# Replacing residues in a nanobody against cytochrome c

The target is cytochrome c from a Saprospiraceae bacterium.

Target sequence: MHSKFKSGIGVLVVLLFMISCGEKKKSVNVGKVVYTQNCQLCHGVDGKLGLNGSKDLTKSELTLSQRIEIISNGKNAMTPFRNILSKKEIEAVAGYTLTLVQQK

Starting nanobody, numbered sequentially along the chain: QVQLQESGGGLVQAGGSLRLSCAASGSGITPNVMGWYRQAPGKLRELVAAIDSSGKTGYADSVKGRFTISRDNAKNTVYLQMNSLKAEDTAVYYCNADIRVGGRNGLYWGQGTQVTVSS

Predicted complex (target, then binder):
């Protein structure tokens, strides 16, 4: 189950009942998991916690590209994630943080 | 290298208390934020509590009023006092910390300590 389908991905794996790989690839779901494990310590569940001088993410006006840059390279006290998270994970969590602004 | 070592887990009856400790070790470390996550079987890992170097804290709603996070900056150690424990608090508790070493910030995890609350 675990990496055992590593060779079966793409192989008409459709066969597998599916586990359809496509159905669960919403970036928001991946972004929420990444956010929980990597960002909540300082930013909190809703983006407002403010530990260690972290910014209130619900009031951020940064674009997606600017968020990706900051998450990748760090800023001030924020840990750079370029060597901790994959590029796709960084893009997903950046997208998730946009939803914190819009979830009111 | 930076290491986080948890201790204090174990088996306790509902209504009881436990105190978890997590010590950060390593040359030249400055822990900026330290905290606790937990993961129950079949569930996603969730934040429990966090504290920064100035003493500002945050808690999950499910533990407010029952758990207290504190830290000893001289020992680079964070504590979680868990009172009024319930069966749903049963989980592996993980220390997590944002630590500066040599001018670089990094995020570190402990190995986890089991807390089991029996009814």
């Amino acid at each position: 189950m675990h990496s055992k389908f590593k060779s079966g991905i793409g192989v008409l794996v459709v066969l597998l009942f599916m586990i359809s790989c496509g159905e669960k690839k919403k970036s928001v779901n991946v972004g929420k998991v990444v956010y929980t494990q990597n960002c909540q310590l300082c930013h909190g569940v809703d983006g407002k916690l403010g530990l260690n001088g972290s910014k209130d993410l619900t009031k951020s006006e940064l674009t997606l590209s600017q968020r990706i840059e900051i998450i990748s390279n760090g800023k001030n006290a924020m840990t750079p994630f370029r060597n901790i998270l994959s590029k796709k994970e960084i893009e997903a969590v950046a997208g998730y943080t946009l939803t914190l602004v819009q979830q009111k | 290298q930076v290491q986080l070592q948890e201790s204090g887990g174990g088996l306790v009856q509902a209504g009881g208390s436990l105190r978890l400790s997590c010590a950060a070790s390593g040359s030249g470390i400055t822990p900026n934020v330290m905290g606790w996550y937990r993961q129950a079987p079949g569930k996603l890992r969730e934040l429990v509590a966090a504290i920064d170097s100035s003493g500002k804290t945050g808690y999950a709603d499910s533990v407010k009023g029952r758990f207290t996070i504190s830290r000893d900056n001289a020992k680079n150690t964070v504590y979680l006092q868990m009172n009024s424990l319930k069966a749903e608090d049963t989980a592996v508790y993980y220390c997590n910390a944002d630590i500066r070493v040599g001018g670089r910030n990094g995020l570190y995890w402990g190995q986890g300590t089991q807390v089991t609350v029996s009814s």

All structures and binding outcomes here are computed predictions, not measurements.

## Candidate 1: N105L

The binder's N105, in the CDR3 loop, hydrogen-bonds to the backbone of target A77 and rests against target T79. According to the prediction, N105L makes the binder about as good as before at holding the target.

Leucine lies against target A77, T79 and P80, so added nonpolar contact may offset the lost hydrogen bond. The starting design remains the running best.

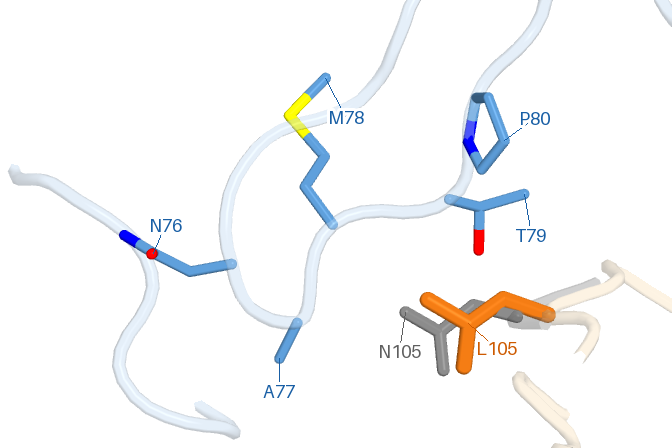
N105L beside target residues N76 to P80, with the old side chain gray, the new one orange and the target's residues blue. Throughout, dashed lines are the polar contacts of just the one model drawn; some don't hold up in repeat predictions, and the text doesn't count them.

## Candidate 2: V33F and D98N

In CDR1, the binder's V33 nestles among target L41, C42, L51 and N52, while D98 in CDR3 hydrogen-bonds to target T79. Predicted affinity following V33F and D98N turns out far lower.

No reliable bound arrangement emerges. Phenylalanine may be too large for the space valine fills, but its effect cannot be separated from that of D98N. Neither is kept.

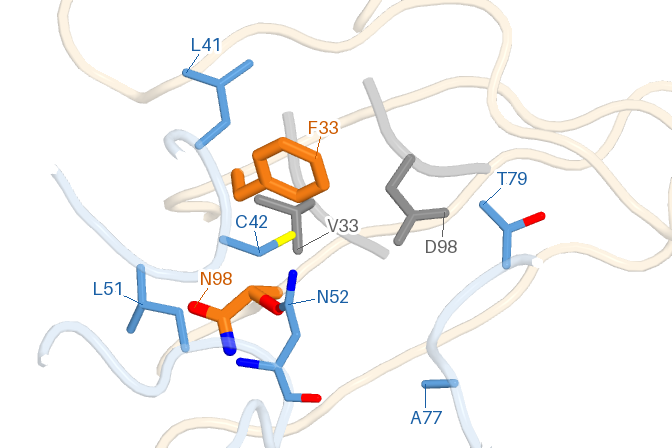
V33F and D98N with target L41, C42, L51, N52, A77 and T79.

## Candidate 3: S53T and N96R

The binder's S53, in CDR2, has no consistent target contact, and its N96, in CDR3, only grazes target Q37 and L41. S53T and N96R are predicted to render the binder more potent at binding the target.

R96 hydrogen-bonds to the target's Q37 backbone and N38, and leans on its L41. Arginine's long stem and hydrogen-donating tip plausibly suit this helical patch. T53 still makes no lasting contact, although the pair leaves individual credit uncertain. Both replacements enter the running best.

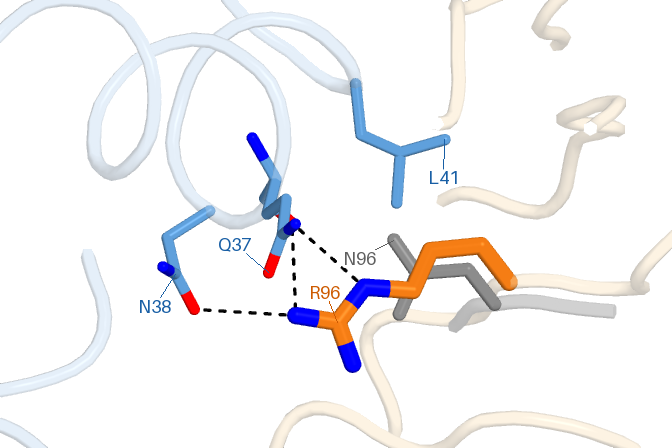
N96R with target Q37, N38 and L41.

## Candidate 4: G35I and G106T

The binder's G35, in CDR1, lightly brushes target L41, as its G106, in CDR3, does target T79. According to the prediction, G35I and G106T make the binder much worse at holding the target.

The binder can no longer be placed with confidence. Glycine fits tight spaces and unusual backbone angles, and either position might need that. The pair is dropped.

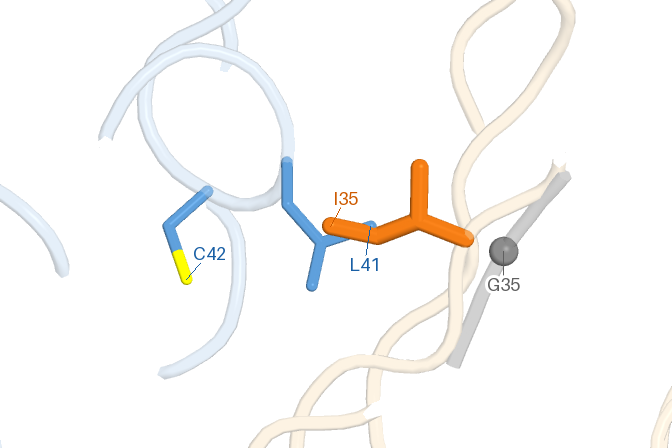
G35I, overlaid on the earlier design's pose, with target L41 and C42.

## Candidate 5: G35I and I51L

Here G35I, at the binder glycine bordering target L41, comes with I51L in CDR2, where isoleucine just reaches target L51. Computed affinity following these replacements turns out far lower.

Again there is no dependable model of the complex. G35I is common to both candidates and becomes the suspect, perhaps through crowding near target L41, though it is not tested alone. The running best stands.

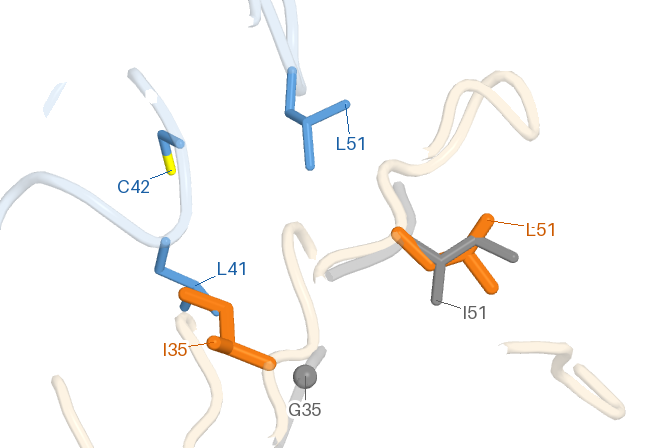
G35I and I51L, overlaid on the earlier design's pose, with target L41, C42 and L51.

## Candidate 6: D52G

The binder's D52, in CDR2, sits against target L51 and hydrogen-bonds to the backbone of target N52. In the model, D52G renders the binder less potent at binding the target.

Glycine scarcely reaches either residue. Binder T53 gains hydrogen bonds to target N52, but these apparently cannot make up for the missing side chain or a looser loop. D52 stays.

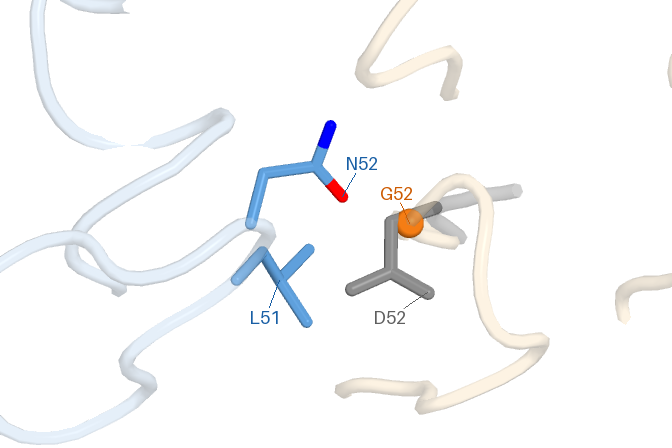
D52G with target L51 and N52.

## Candidate 7: N105L

N105L returns, now in a binder carrying T53 and R96, where N105 simply rests on target T79. According to the prediction, it makes the binder essentially no better or worse at holding the target.

Leucine again covers target A77, T79 and P80, which suggests that extra nonpolar contact with this loop is worth little. It is not adopted.

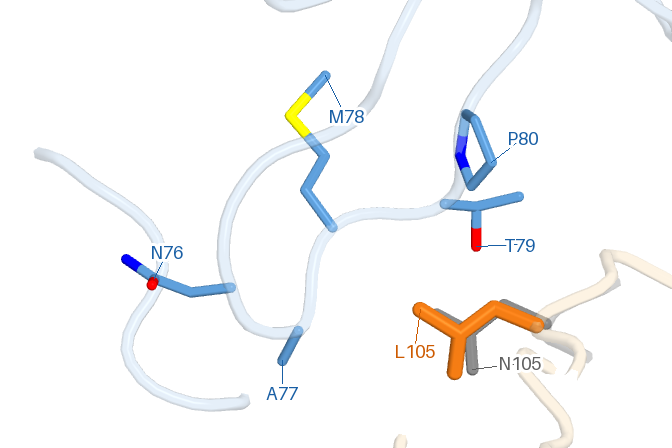
N105L with the target stretch from N76 to P80.

## Candidate 8: N32S and M34E

In the running best, CDR1 residues N32 and M34 make only glancing contact with target N52 and L41, respectively. Predicted affinity following N32S and M34E turns out lower.

Binder S32 and T53 gain hydrogen bonds to target N52, but E34 remains marginal and R96 loses its packing against target L41. Position 34 usually faces into a nanobody's core, so burying a charge may outweigh the new bonds, although neither replacement is isolated. Both are discarded.

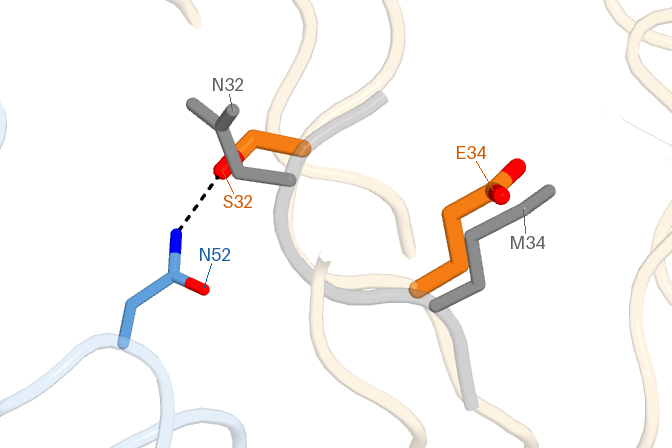
N32S and M34E with target N52.

## Candidate 9: R96P and G106E

The binder's R96 engages target Q37, N38 and L41, while its G106 skims target T79. R96P and G106E are predicted to render the binder far less potent at binding the target.

Proline keeps only the L41 contact, and E106 hardly meets T79. Binder L107 and W109 also lose their packing against target F81 and Q37. Lost hydrogen bonds and a CDR3 distorted by either replacement are likely causes. Neither goes forward.

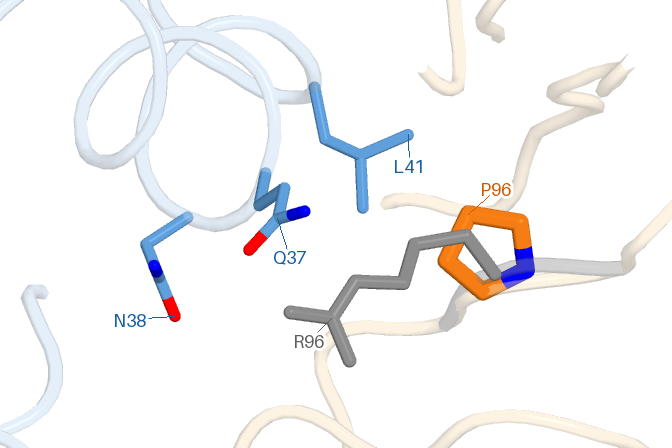
R96P with target Q37, N38 and L41.

## Candidate 10: I51L

I51L now appears alone, at the binder position that grazes target L51. According to the prediction, it leaves the binder about equally good at holding the target.

The new leucine is just as peripheral. Binder A50 loses contact with target L41, and binder D98 its bond to target T79, and the contacts do not explain why this costs so little. The result strengthens the case against G35I in candidate 5. The running best keeps I51.

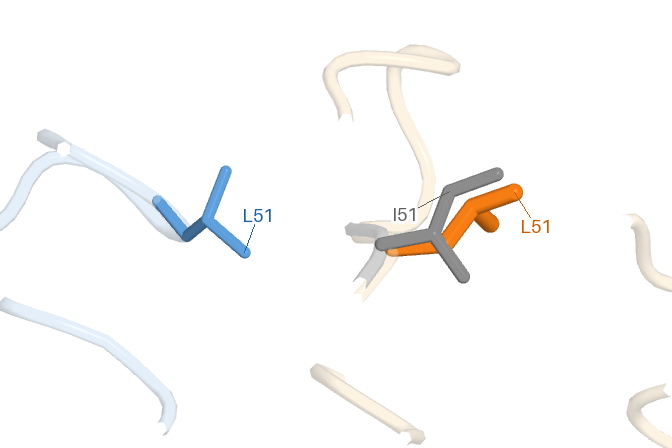
The binder's I51L with the target's L51.

## Candidate 11: R96L

R96L replaces the binder arginine that hydrogen-bonds to target Q37 and N38 and lies along target L41. Modelled affinity following this replacement turns out lower.

Leucine preserves the L41 contact but makes neither hydrogen bond. Because this is the only replacement, it is good evidence that arginine's polar tip matters. R96 is retained.

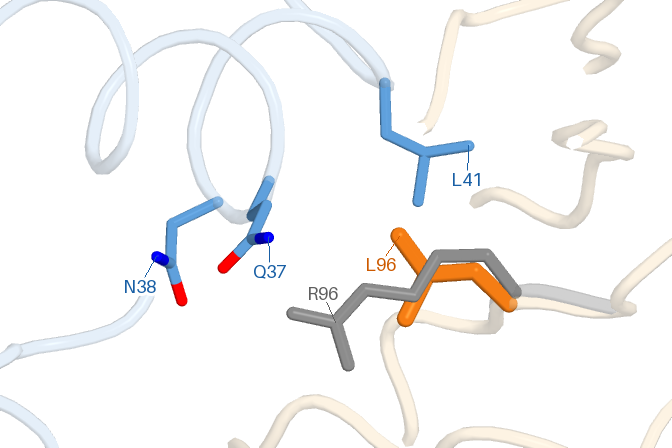
R96L with target Q37, N38 and L41.

## Candidate 12: D98Q

The binder's D98 hydrogen-bonds to T79 in a target loop. D98Q is predicted to render the binder more potent at binding the target.

Glutamine keeps that bond and adds others to target N52 and the backbone of target A77. It is longer than aspartate and can donate as well as accept hydrogen bonds, which probably lets it bridge the two target loops. D98Q joins the running best.

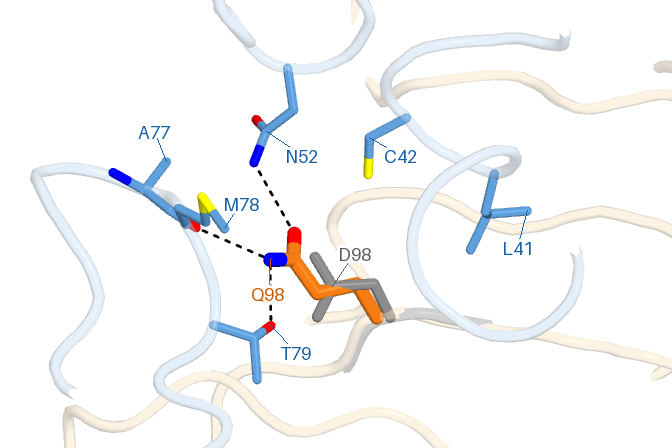
D98Q with target residues including N52, A77 and T79.

## Candidate 13: R96Y and A97F

The binder's R96 bonds to target Q37 and N38, while its neighbor A97 only brushes target L41. According to the prediction, R96Y and A97F make the binder much worse at holding the target.

Y96 meets L41 without arginine's hydrogen bonds, and F97 gains no real contact. Binder Y37 and L107 lose packing against target T36 and N38. Two bulky rings may disturb the local fit, and both are left behind.

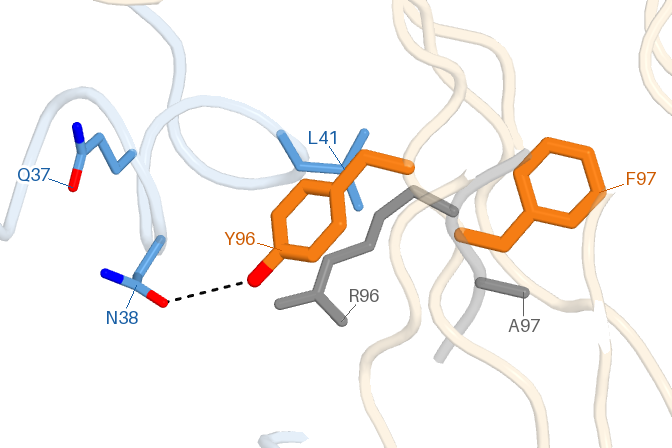
R96Y and A97F with target Q37, N38 and L41.

## Candidate 14: I51W

I51W places tryptophan where the binder's isoleucine lightly touches target L51. Predicted affinity following it turns out lower.

The ring engages the target no more closely. Despite some gains elsewhere, binder N32, V33 and A50 lose packing against target N52, L51 and L41, respectively. Since leucine is tolerated here, the extra bulk probably displaces its neighbors. The running best is unchanged.

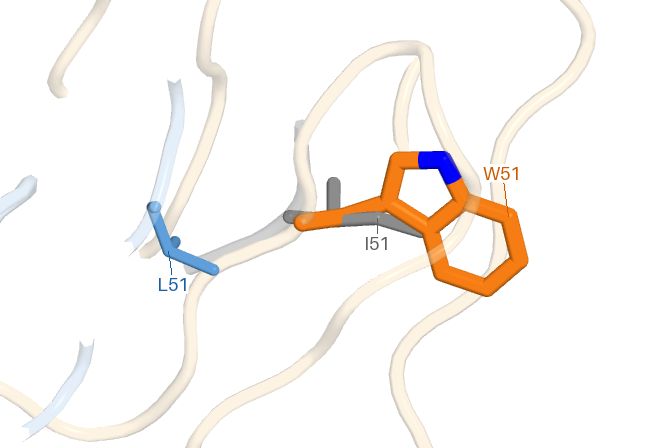
The binder's I51W with the target's L51.

## Candidate 15: I51V and R96K

Binder I51 lies at the fringe of target L51, and binder R96 contacts target Q37, N38 and L41. In the model, I51V and R96K render the binder less potent at binding the target.

V51 stays peripheral. Lysine keeps the Q37 backbone bond and the L41 contact but misses N38, and binder Y37 slips off target Q37. Positive charge alone may not substitute for arginine's forked tip, though I51V could contribute. Neither is kept.

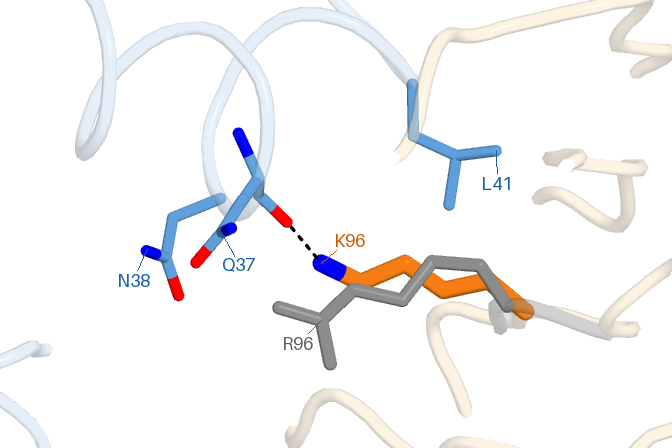
R96K with target Q37, N38 and L41.

## Candidate 16: D52E and R96E

The binder's D52 contacts target L51 and N52, and its R96 contacts target Q37, N38 and L41. According to the prediction, D52E and R96E make the binder far worse at holding the target.

E52 reproduces aspartate's contacts, whereas E96 retains only L41, and binder N32, Y37 and A50 each lose some packing. Glutamate cannot donate arginine's hydrogen bonds, making R96E the likelier cause without clearing D52E. Both are set aside.

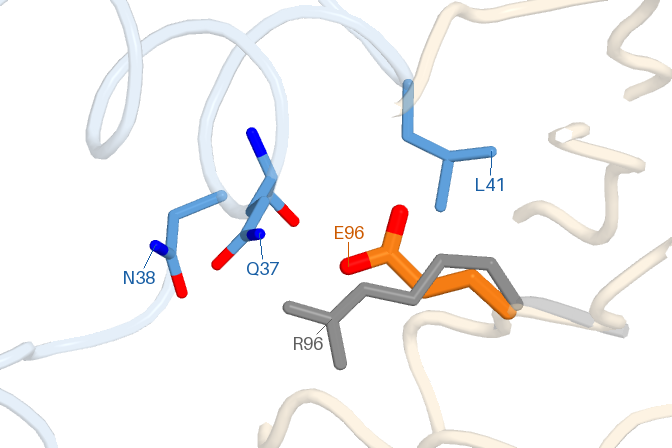
R96E with target Q37, N38 and L41.

## The design with S53T, N96R and D98Q

Candidate 12 is the best overall. It is predicted to bind far better than the starting design, and its interface is modelled with confidence.

Final sequence: QVQLQESGGGLVQAGGSLRLSCAASGSGITPNVMGWYRQAPGKLRELVAAIDTSGKTGYADSVKGRFTISRDNAKNTVYLQMNSLKAEDTAVYYCRAQIRVGGRNGLYWGQGTQVTVSS

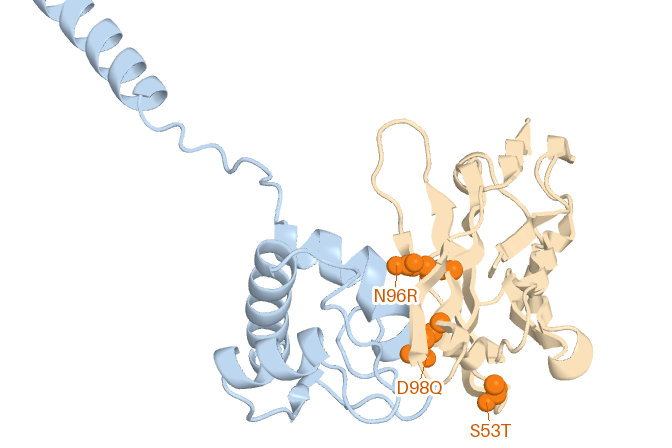
The whole final complex, with the target pale blue, the binder pale orange and the side chains of S53T, N96R and D98Q as orange spheres.

## What this target wants from a binder

The predictions favor compact nonpolar side chains around target L41, together with long hydrogen-bond donors in CDR3. Binder V33, L47 and A50 gather around L41. Arginine is preferred at binder position 96, where it bonds to target Q37 and N38, and glutamine at 98, where it links target N52, A77 and T79.

Around these, binder D52 and K56 hydrogen-bond to the backbone of the target's L49 to N52 loop. Binder Y37, L107 and W109 cover target T36 to N38 and F81, although these three positions are never varied. Leucine is tolerated at binder positions 51 and 105 but brings no clear gain.

The predictions argue against giving up the binder's R96, removing its side chain at 52 or placing tryptophan at 51. Less certainly, because the evidence comes from paired replacements, they also disfavor added bulk at 33, 35 or 97, a charge at 34, and replacing the glycine at 106.